# Reading a nanobody's interface with Helicobacter PurS

The target is phosphoribosylformylglycinamidine synthase subunit PurS from an unclassified Helicobacter: MIKVKIEVSTREGILDPEAKAIYTALLHIDDKVASLKKSTVFYIDLDVSCVNEANMKAIALCEELLVNLVIQDYKIEVLS

The starting binder is a 126-residue nanobody: EVQLVESGGGLVQPGGSLRLSCAASGRTDYLFMMAWFRQAPGQEREFVAGIIIARDTTLYADSVRGRFTNSRDNSKNTLYLQMNSLRAEDTAVYYCAAPRIYSPFRRLRPELYAYWGQGTLVTVSS

This is the structural model for those sequences.
């Protein structure tokens, strides 16, 4: 088993409507909030024996389901 | 831990060539990608060239495309940078680096790279 951490967020320069809505609501609580960004994190156990295979499978999962590459980016970290 | 050691830097005339080497040791089973960065005096480190090891896919900065060739010796965990048609603006300390985090849109950014060599100086001067 190899565990991977996948963080999914909106690409730089693209508006995240949910984050904007949350930010607008936060300004009603504290008008000193300067910005907001959010991410979704997945922790996935992969039944593979090497790091290179884990990275390749994680990339495939991102691009087939977890990430909309038109508007989102992802970061993969293999955890021991 | 992964350790990276660069070699092959030196003084060369404009239009000349050099070949840099980066030997990787330690936990090399964690290497998914290896890259070259360079830093000129007073400037930030910038991406030069990289390779995604599993796919043997090479990446180049626009400033070096067509002049530099990245390659890897799979049996020795060694990354090479063949630098041809060198120009004065190529003068810099060249660093070998490897990331621990993969991101398709951020893989040229030095902040994603966890492992760095000590650097090798390349001077292009007449």
């Amino acid at each position: 088993m190899i565990k991977v951490k996948i963080e999914v967020s909106t690409r730089e320069g693209i508006l995240d409507p949910e984050a904007k809505a949350i930010y607008t609501a936060l300004l009603h609580i504290d008008d000193k909030v300067a910005s907001l960004k959010k991410s979704t994190v997945f922790y996935i156990d992969l039944d593979v024996s090497c790091v290179n295979e884990a990275n390749m499978k994680a990339i495939a999962l991102c691009e087939e389901l977890l990430v909309n590459l038109v508007i989102q980016d992802y970061k993969i970290e293999v955890l021991s | 831990e992964v350790q990276l050691v660069e070699s092959g830097g030196g003084l060369v005339q404009p239009g000349g060539s050099l070949r840099l080497s980066c030997a990787a040791s330690g936990r090399t089973d964690y290497l998914f990608m290896m890259a070259w960065f360079r830093q000129a005096p007073g400037q930030e480190r910038e991406f030069v060239a990289g390779i995604i090891i599993a796919r043997d896919t090479t990446l180049y900065a626009d400033s070096v495309r067509g002049r530099f060739t990245n390659s890897r010796d799979n049996s020795k965990n060694t990354l090479y940078l063949q630098m041809n048609s060198l120009r004065a603006e190529d003068t810099a300390v060249y660093y070998c680096a490897a990331p621990r985090i993969y991101s398709p849109f951020r893989r040229l950014r030095p902040e994603l790279y966890a492992y760095w060599g000590q650097g090798t100086l390349v001077t292009v001067s007449s």

The site spans a helical face of the target (Val51 to Glu63), a strand (Gln72 to Val78), and loop residues including Arg11, Leu69 and Ser80. The nanobody's CDR1 and CDR2 meet the helix, while CDR3 runs along the strand. Numbering is sequential along each chain and follows no antibody scheme.

Nothing here is measured: structures and binding effects are all computational predictions. Each design makes substitutions in the incumbent, the best nanobody so far, and is compared with it.

## Arginines in CDR3 and CDR2

Does Arg106→Glu damage predicted binding? It doesn't; binding improves, and this design becomes the incumbent. In CDR3, Arg106 forms a salt bridge with the target's Asp73 but sits near its positive Lys37 and Lys75. Glutamate pairs with Lys75 instead, at the price of lying near Asp73. Relief from repulsion by the lysines may explain the gain.

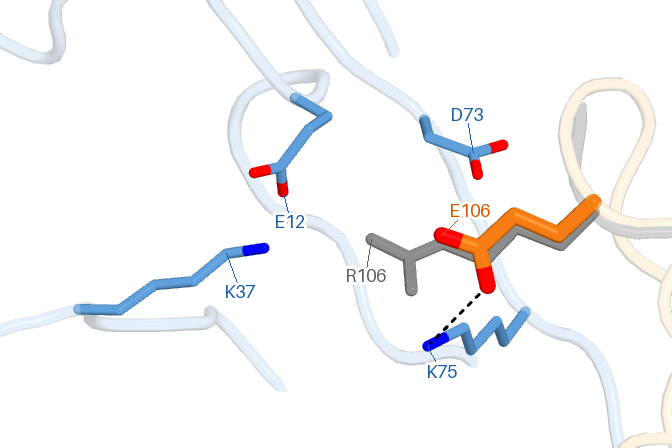
Arg106→Glu near the target's Lys37, Asp73 and Lys75, with the old side chain gray, the new one orange and target residues blue. Throughout, dashed lines are the polar contacts of just the one model drawn; the text follows the consensus of the predictions, so the two can differ.

Does Arg55→Leu make the modelled association less stable? No, stability is about the same, and the incumbent stays. This CDR2 position trades packing against the target's Met56 for packing against Ile59, apparently an even exchange of nonpolar contact.

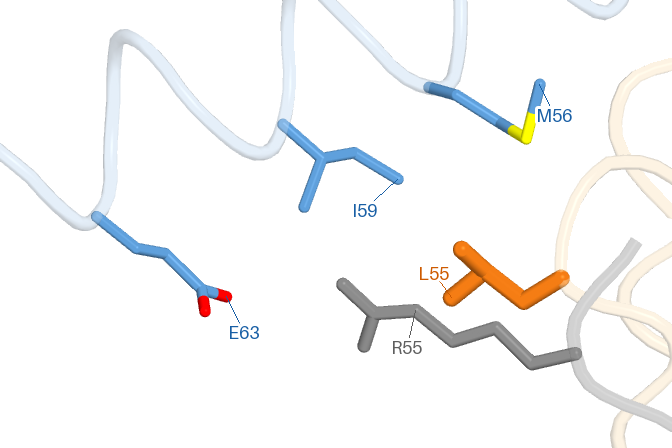
Arg55→Leu beside the target's Met56, Ile59 and Glu63.

## Where CDR1 and CDR3 meet helix and strand

Is binding predicted to be tighter or looser after Phe32→Arg with Ser103→Arg? Much looser, with no reliable bound structure. In the incumbent, Phe32 rests on the target's Asn55 and Met56, and Ser103 hydrogen-bonds to its Asp73. Long, charged side chains could disrupt either contact.

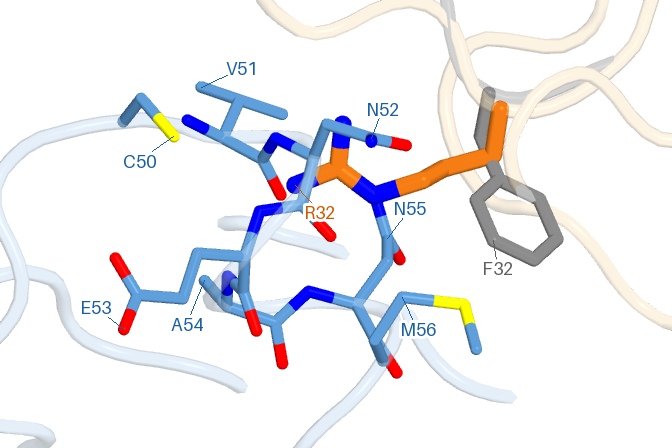
Phe32→Arg laid onto the earlier design's pose, near the target's Asn52, Asn55 and Met56.

Do Asp29→Phe and Ile101→Asn together harm computed binding? They do, severely, and the binder's placement becomes uncertain. Asp29 only grazes the target's Val51, whereas Ile101 lies against Lys75 and Glu77. Losing that nonpolar cover is a plausible cause, though the substitutions cannot be separated.

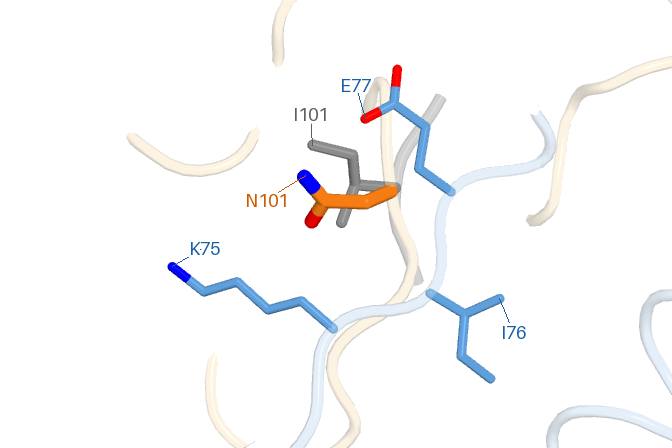
Ile101→Asn beside the target's Lys75, Ile76 and Glu77.

Does Tyr102→Asp destabilize the predicted complex? Yes, greatly; no dependable binding arrangement emerges. Tyr102 lies against the target's Ile59 and Tyr74 while its backbone hydrogen-bonds to that of Ile76. Aspartate removes the ring and brings charge to a hydrophobic patch, probably undermining the backbone pairing too.

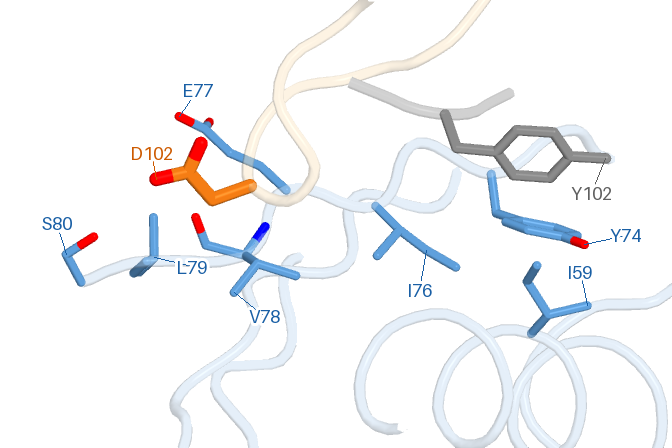
Tyr102→Asp superimposed on the earlier design's pose, with the target's Ile59, Tyr74 and Ile76.

Tighter or looser modelled binding after Asp29→Asn, Phe32→Tyr and Phe105→Ile? Far looser, with the complex left ill-defined. The substitutions look mild, but Phe32 touches the target's helix and Phe105 covers its Arg11, Leu69 and Asp73. An added hydroxyl at the first or a missing ring at the second could be responsible.

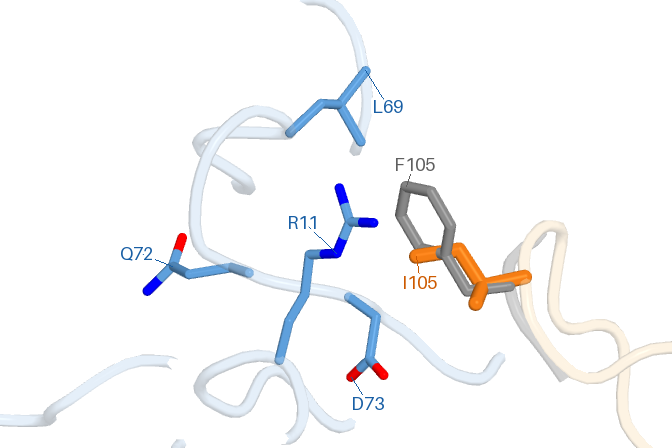
Phe105→Ile near the target's Arg11, Leu69 and Asp73.

## CDR3 along the target's strand

Is predicted binding damaged by Arg100→Lys with Pro104→Tyr? It isn't; binding improves, and both are carried forward. Arg100 leans on the target's Glu77, which lysine merely brushes. Pro104 touches Tyr74, while tyrosine also reaches Leu69 and makes backbone hydrogen bonds with the target's Asp73 and Tyr74. Elsewhere, the binder's Arg55 gains a salt bridge to Glu63.

Unlike proline, tyrosine has a backbone NH to donate, so better pairing with the strand is an attractive explanation, although neither substitution is tested alone.

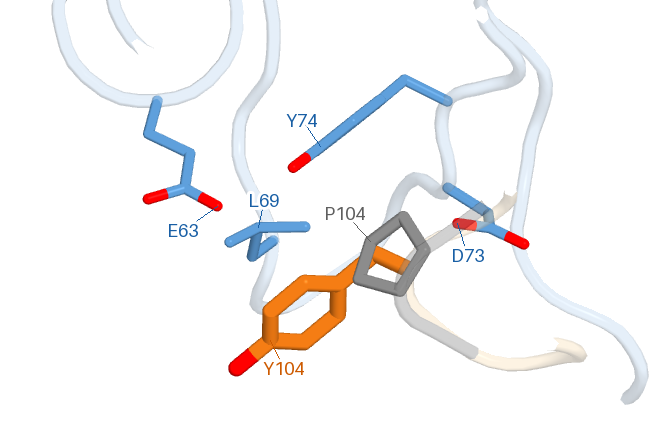
Pro104→Tyr beside the target's Leu69, Asp73 and Tyr74.

Do Asp29→Gln, Tyr102→Asp and Phe105→Gly make the computed association less stable? Yes, far less, and no credible complex forms. CDR3 loses the rings that cover the target's Ile59 and Tyr74 and its Arg11 and Leu69. Tyr102→Asp is already very harmful alone, so little can be learned about its companions.

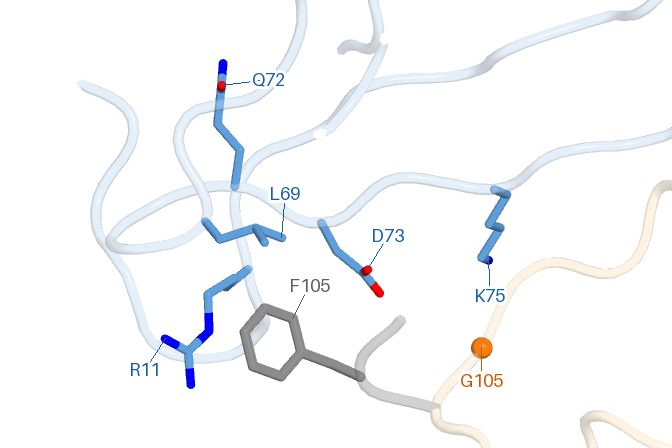
Phe105→Gly placed on the earlier design's pose, near the target's Arg11, Leu69 and Asp73.

Should Ile101→Phe give tighter or looser binding in the model? Looser. Phenylalanine still lies against the target's Lys75 and Glu77, but the salt bridge between the binder's Glu106 and Lys75 disappears. The ring may fit this spot less well than branched isoleucine; the contacts alone don't settle the cause.

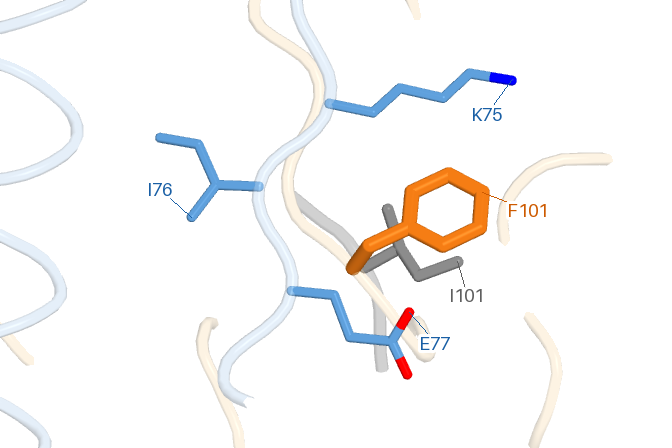
Ile101→Phe against the target's Lys75 and Glu77.

Does the combination of Ile53→Pro, Ile101→Val and Tyr104→Trp hurt predicted binding? It does, badly, leaving no trustworthy pose. Ile53 hardly reaches the target's Asn52, but proline could reshape CDR2. Valine offers less surface to the target's Lys75 and Glu77, and tryptophan might crowd its Leu69 and Tyr74. Any of these could contribute.

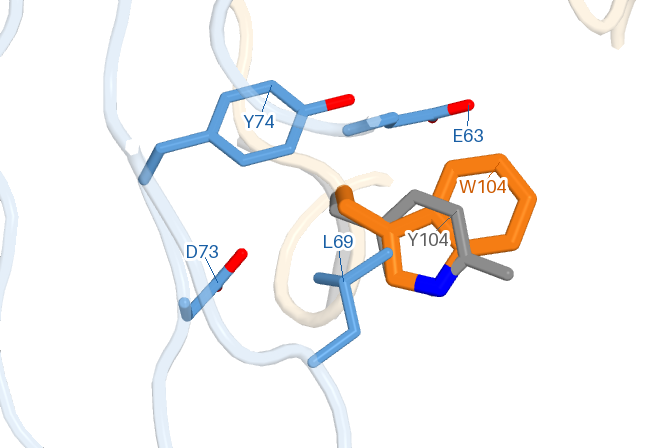
Tyr104→Trp near the target's Leu69, Asp73 and Tyr74.

Does Phe105→Tyr lower the complex's expected stability? No, the association becomes more stable, making this the new incumbent. The ring keeps its contacts with the target's Arg11, Leu69 and Asp73, and tyrosine adds hydrogen bonds to Arg11 and the backbone of Leu69. The hydroxyl seems to find polar partners without sacrificing packing.

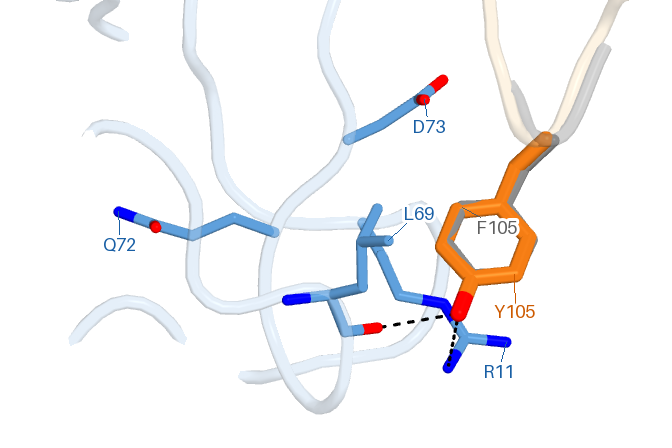
Phe105→Tyr among the target's Arg11, Leu69, Gln72 and Asp73.

## CDR1 and the neighbouring loops

Tighter or looser predicted binding after Phe32→Gln? Looser. By now Phe32 rests on the target's Asn55, Ile59 and Ile76. Glutamine hydrogen-bonds to Asn55 and the Ile76 backbone but stops packing against the isoleucines. The polar contacts apparently cannot repay the lost hydrophobic ones.

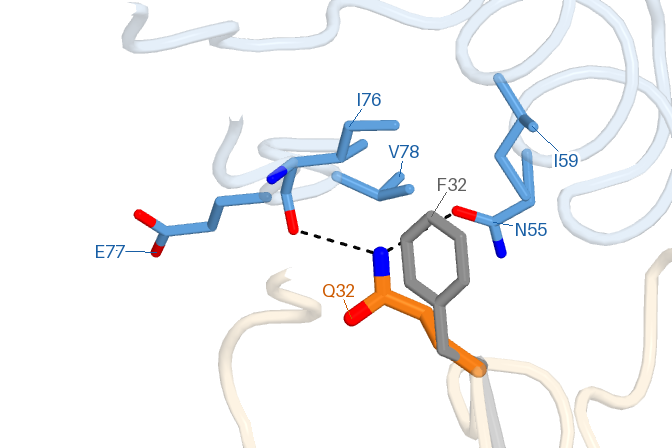
Phe32→Gln beside the target's Asn55, Ile59 and Ile76.

Do Tyr30→Ile, Tyr102→Phe and Tyr105→Leu impair modelled binding? They do, heavily. Tyr30 spans the target's Val51, Val78 and Ser80, whereas isoleucine scarcely reaches Val51. Phe102 keeps Tyr74 and the backbone pairing but loses Ile59. Leu105 gives up Leu69 and the hydrogen bond to Arg11. Contact thins at every substituted position, so no single one takes the blame.

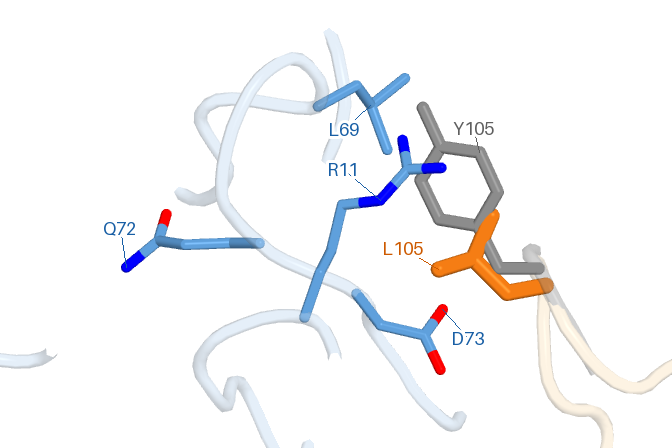
Tyr105→Leu near the target's Arg11, Leu69 and Asp73.

Does Ile101→Glu make the predicted association less stable? Yes, much less. Glutamate touches the same target residues as isoleucine and even forms a salt bridge with Lys75, but it also sits near the negative Glu77. Repulsion and the cost of stripping water from a charge probably outweigh the new pairing.

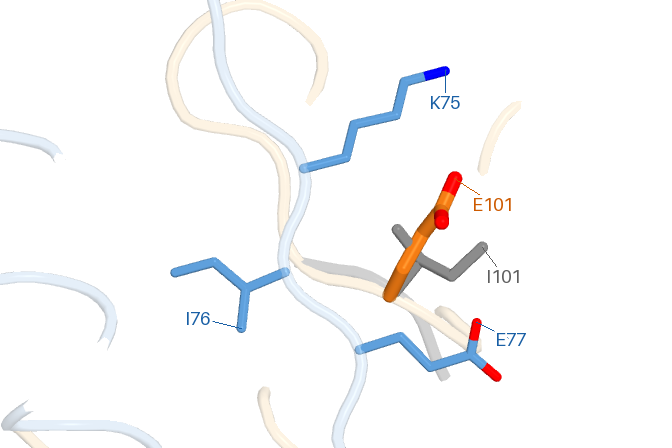
Ile101→Glu beside the target's Lys75 and Glu77.

Is computed binding tighter or looser with Tyr30→Leu and Glu106→Leu? Much looser, with no convincing placement on the target. The design gives up both the ring lying across the target's Val51, Val78 and Ser80 and the salt bridge to its Lys75. This comparison alone cannot say which matters more.

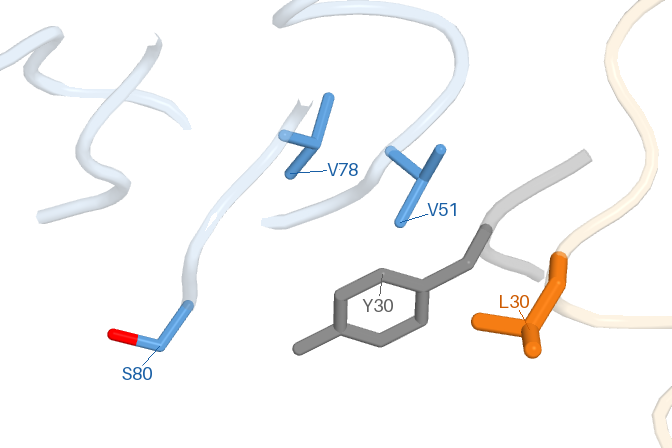
Tyr30→Leu near the target's Val51, Val78 and Ser80.

Does Phe32→Trp damage expected binding? It doesn't; binding improves, and tryptophan joins the incumbent. Its target partners remain Asn55, Ile59 and Ile76. The larger ring may fill the space between helix and strand more completely, which would fit the predicted weakening with glutamine.

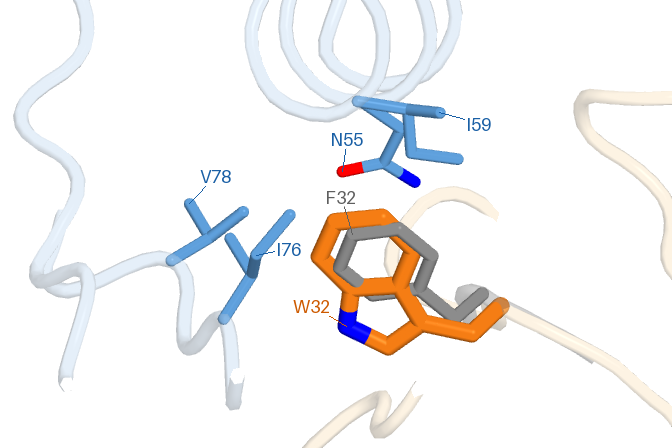
Phe32→Trp against the target's Asn55, Ile59 and Ile76.

Do Tyr30→Arg, Ala54→Leu and Tyr102→Asp destabilize the modelled complex? Yes, drastically, and its geometry becomes unreliable. Arginine replaces the ring on the target's Val51 and Val78, and leucine adds bulk where Ala54 meets the target's Asn55. Neither can be judged separately, since Tyr102→Asp could account for the result by itself.

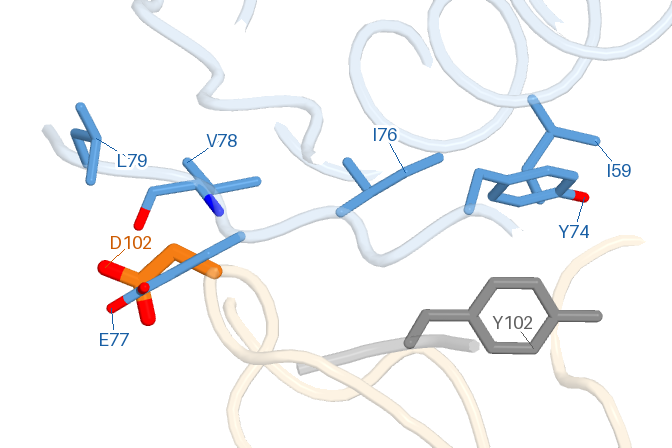
Tyr102→Asp overlaid on the earlier design's pose, near the target's Ile59, Tyr74 and Ile76.

## Charged positions across the loops

Tighter or looser predicted binding after Asp29→Glu, Arg55→Leu and Pro99→Thr? Tighter, and all three enter the incumbent. Position 29 still only skims the target's Val51, and position 99 has no lasting target contact before or after. Leu55 keeps arginine's contact with Ile59 but drops the salt bridge to Glu63. Meanwhile, the binder's Trp32 gains a hydrogen bond to the target's Ile76 backbone.

Arg55→Leu alone made little difference in an earlier incumbent. A subtle shift of the loops is possible, but the contacts don't reveal which substitution helps.

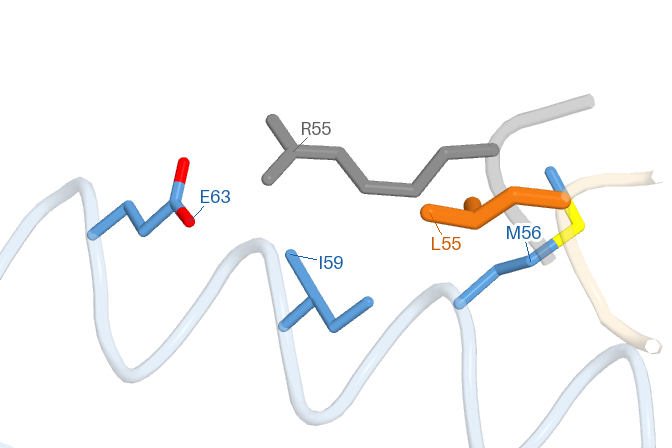
Arg55→Leu with the target's Met56, Ile59 and Glu63.

Does Glu106→Leu harm computed binding? It doesn't; binding holds about steady, and the incumbent keeps glutamate. Leucine makes only glancing contact with the target, losing both the attraction to Lys75 and the repulsion from Asp73, which may roughly cancel.

This suggests that the gain from Arg106→Glu owes more to removing arginine than to adding a salt bridge. It also casts suspicion on Tyr30→Leu in the earlier pairing with Glu106→Leu, though the incumbent has changed since.

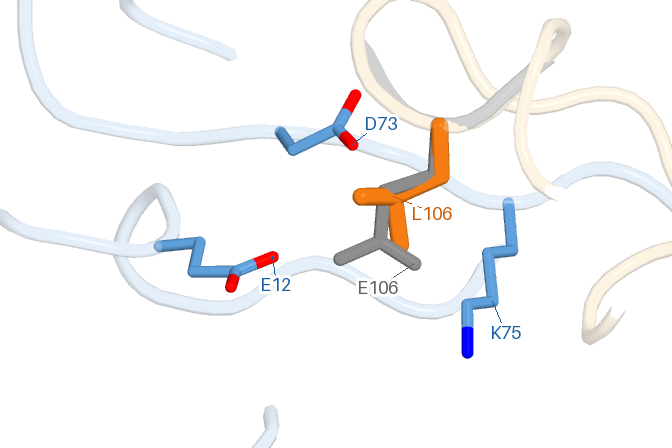
Glu106→Leu near the target's Glu12, Asp73 and Lys75.

## What this target wants from a binder

The best design overall is the last incumbent: EVQLVESGGGLVQPGGSLRLSCAASGRTEYLWMMAWFRQAPGQEREFVAGIIIALDTTLYADSVRGRFTNSRDNSKNTLYLQMNSLRAEDTAVYYCAATKIYSYYERLRPELYAYWGQGTLVTVSS

It carries Asp29→Glu, Phe32→Trp, Arg55→Leu, Pro99→Thr, Arg100→Lys, Pro104→Tyr, Phe105→Tyr and Arg106→Glu. It is predicted to bind far better than the starting nanobody, and its interface is modelled with confidence.

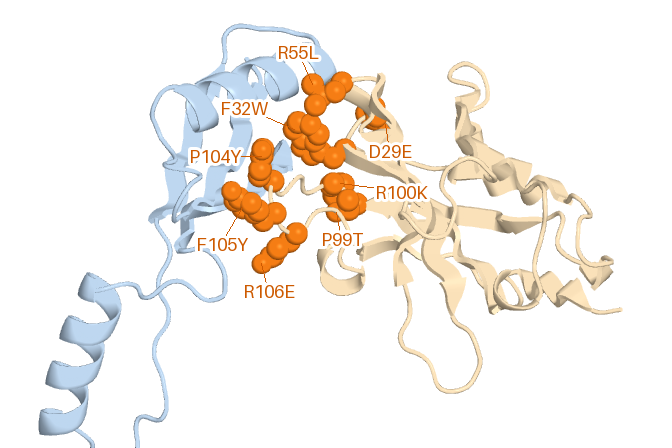
The whole final complex, with the target pale blue, the binder pale orange and side chains that differ from the start as orange spheres.

The predictions favor an aromatic-rich CDR3 whose backbone pairs with the target's strand. The binder's Tyr102 covers Ile59 and Tyr74, and its Tyr105 combines ring packing with hydrogen bonds to Arg11 and Leu69. Between them, Ser103 hydrogen-bonds to the target's Asp73 and Tyr104 extends the backbone pairing, though neither is tested alone. Position 101 does best with branched, nonpolar isoleucine over the target's Lys75 and Glu77.

In CDR1, the predictions favor tryptophan at 32, against the target's Asn55, Ile59 and Ile76. Tyr30, spanning Val51, Val78 and Ser80, appears worth keeping, although it is only ever replaced in combinations. Binder positions 55 and 106 are more forgiving: arginine or leucine serves at the first, and glutamate or leucine at the second.

The predictions argue against aspartate at 102, glutamate or phenylalanine at 101, glutamine at 32, and arginine at 106 beside the target's lysines. On this surface, a new hydrogen bond seems to pay when nonpolar packing is preserved, while a polar or charged group that replaces such packing tends to cost more than it brings.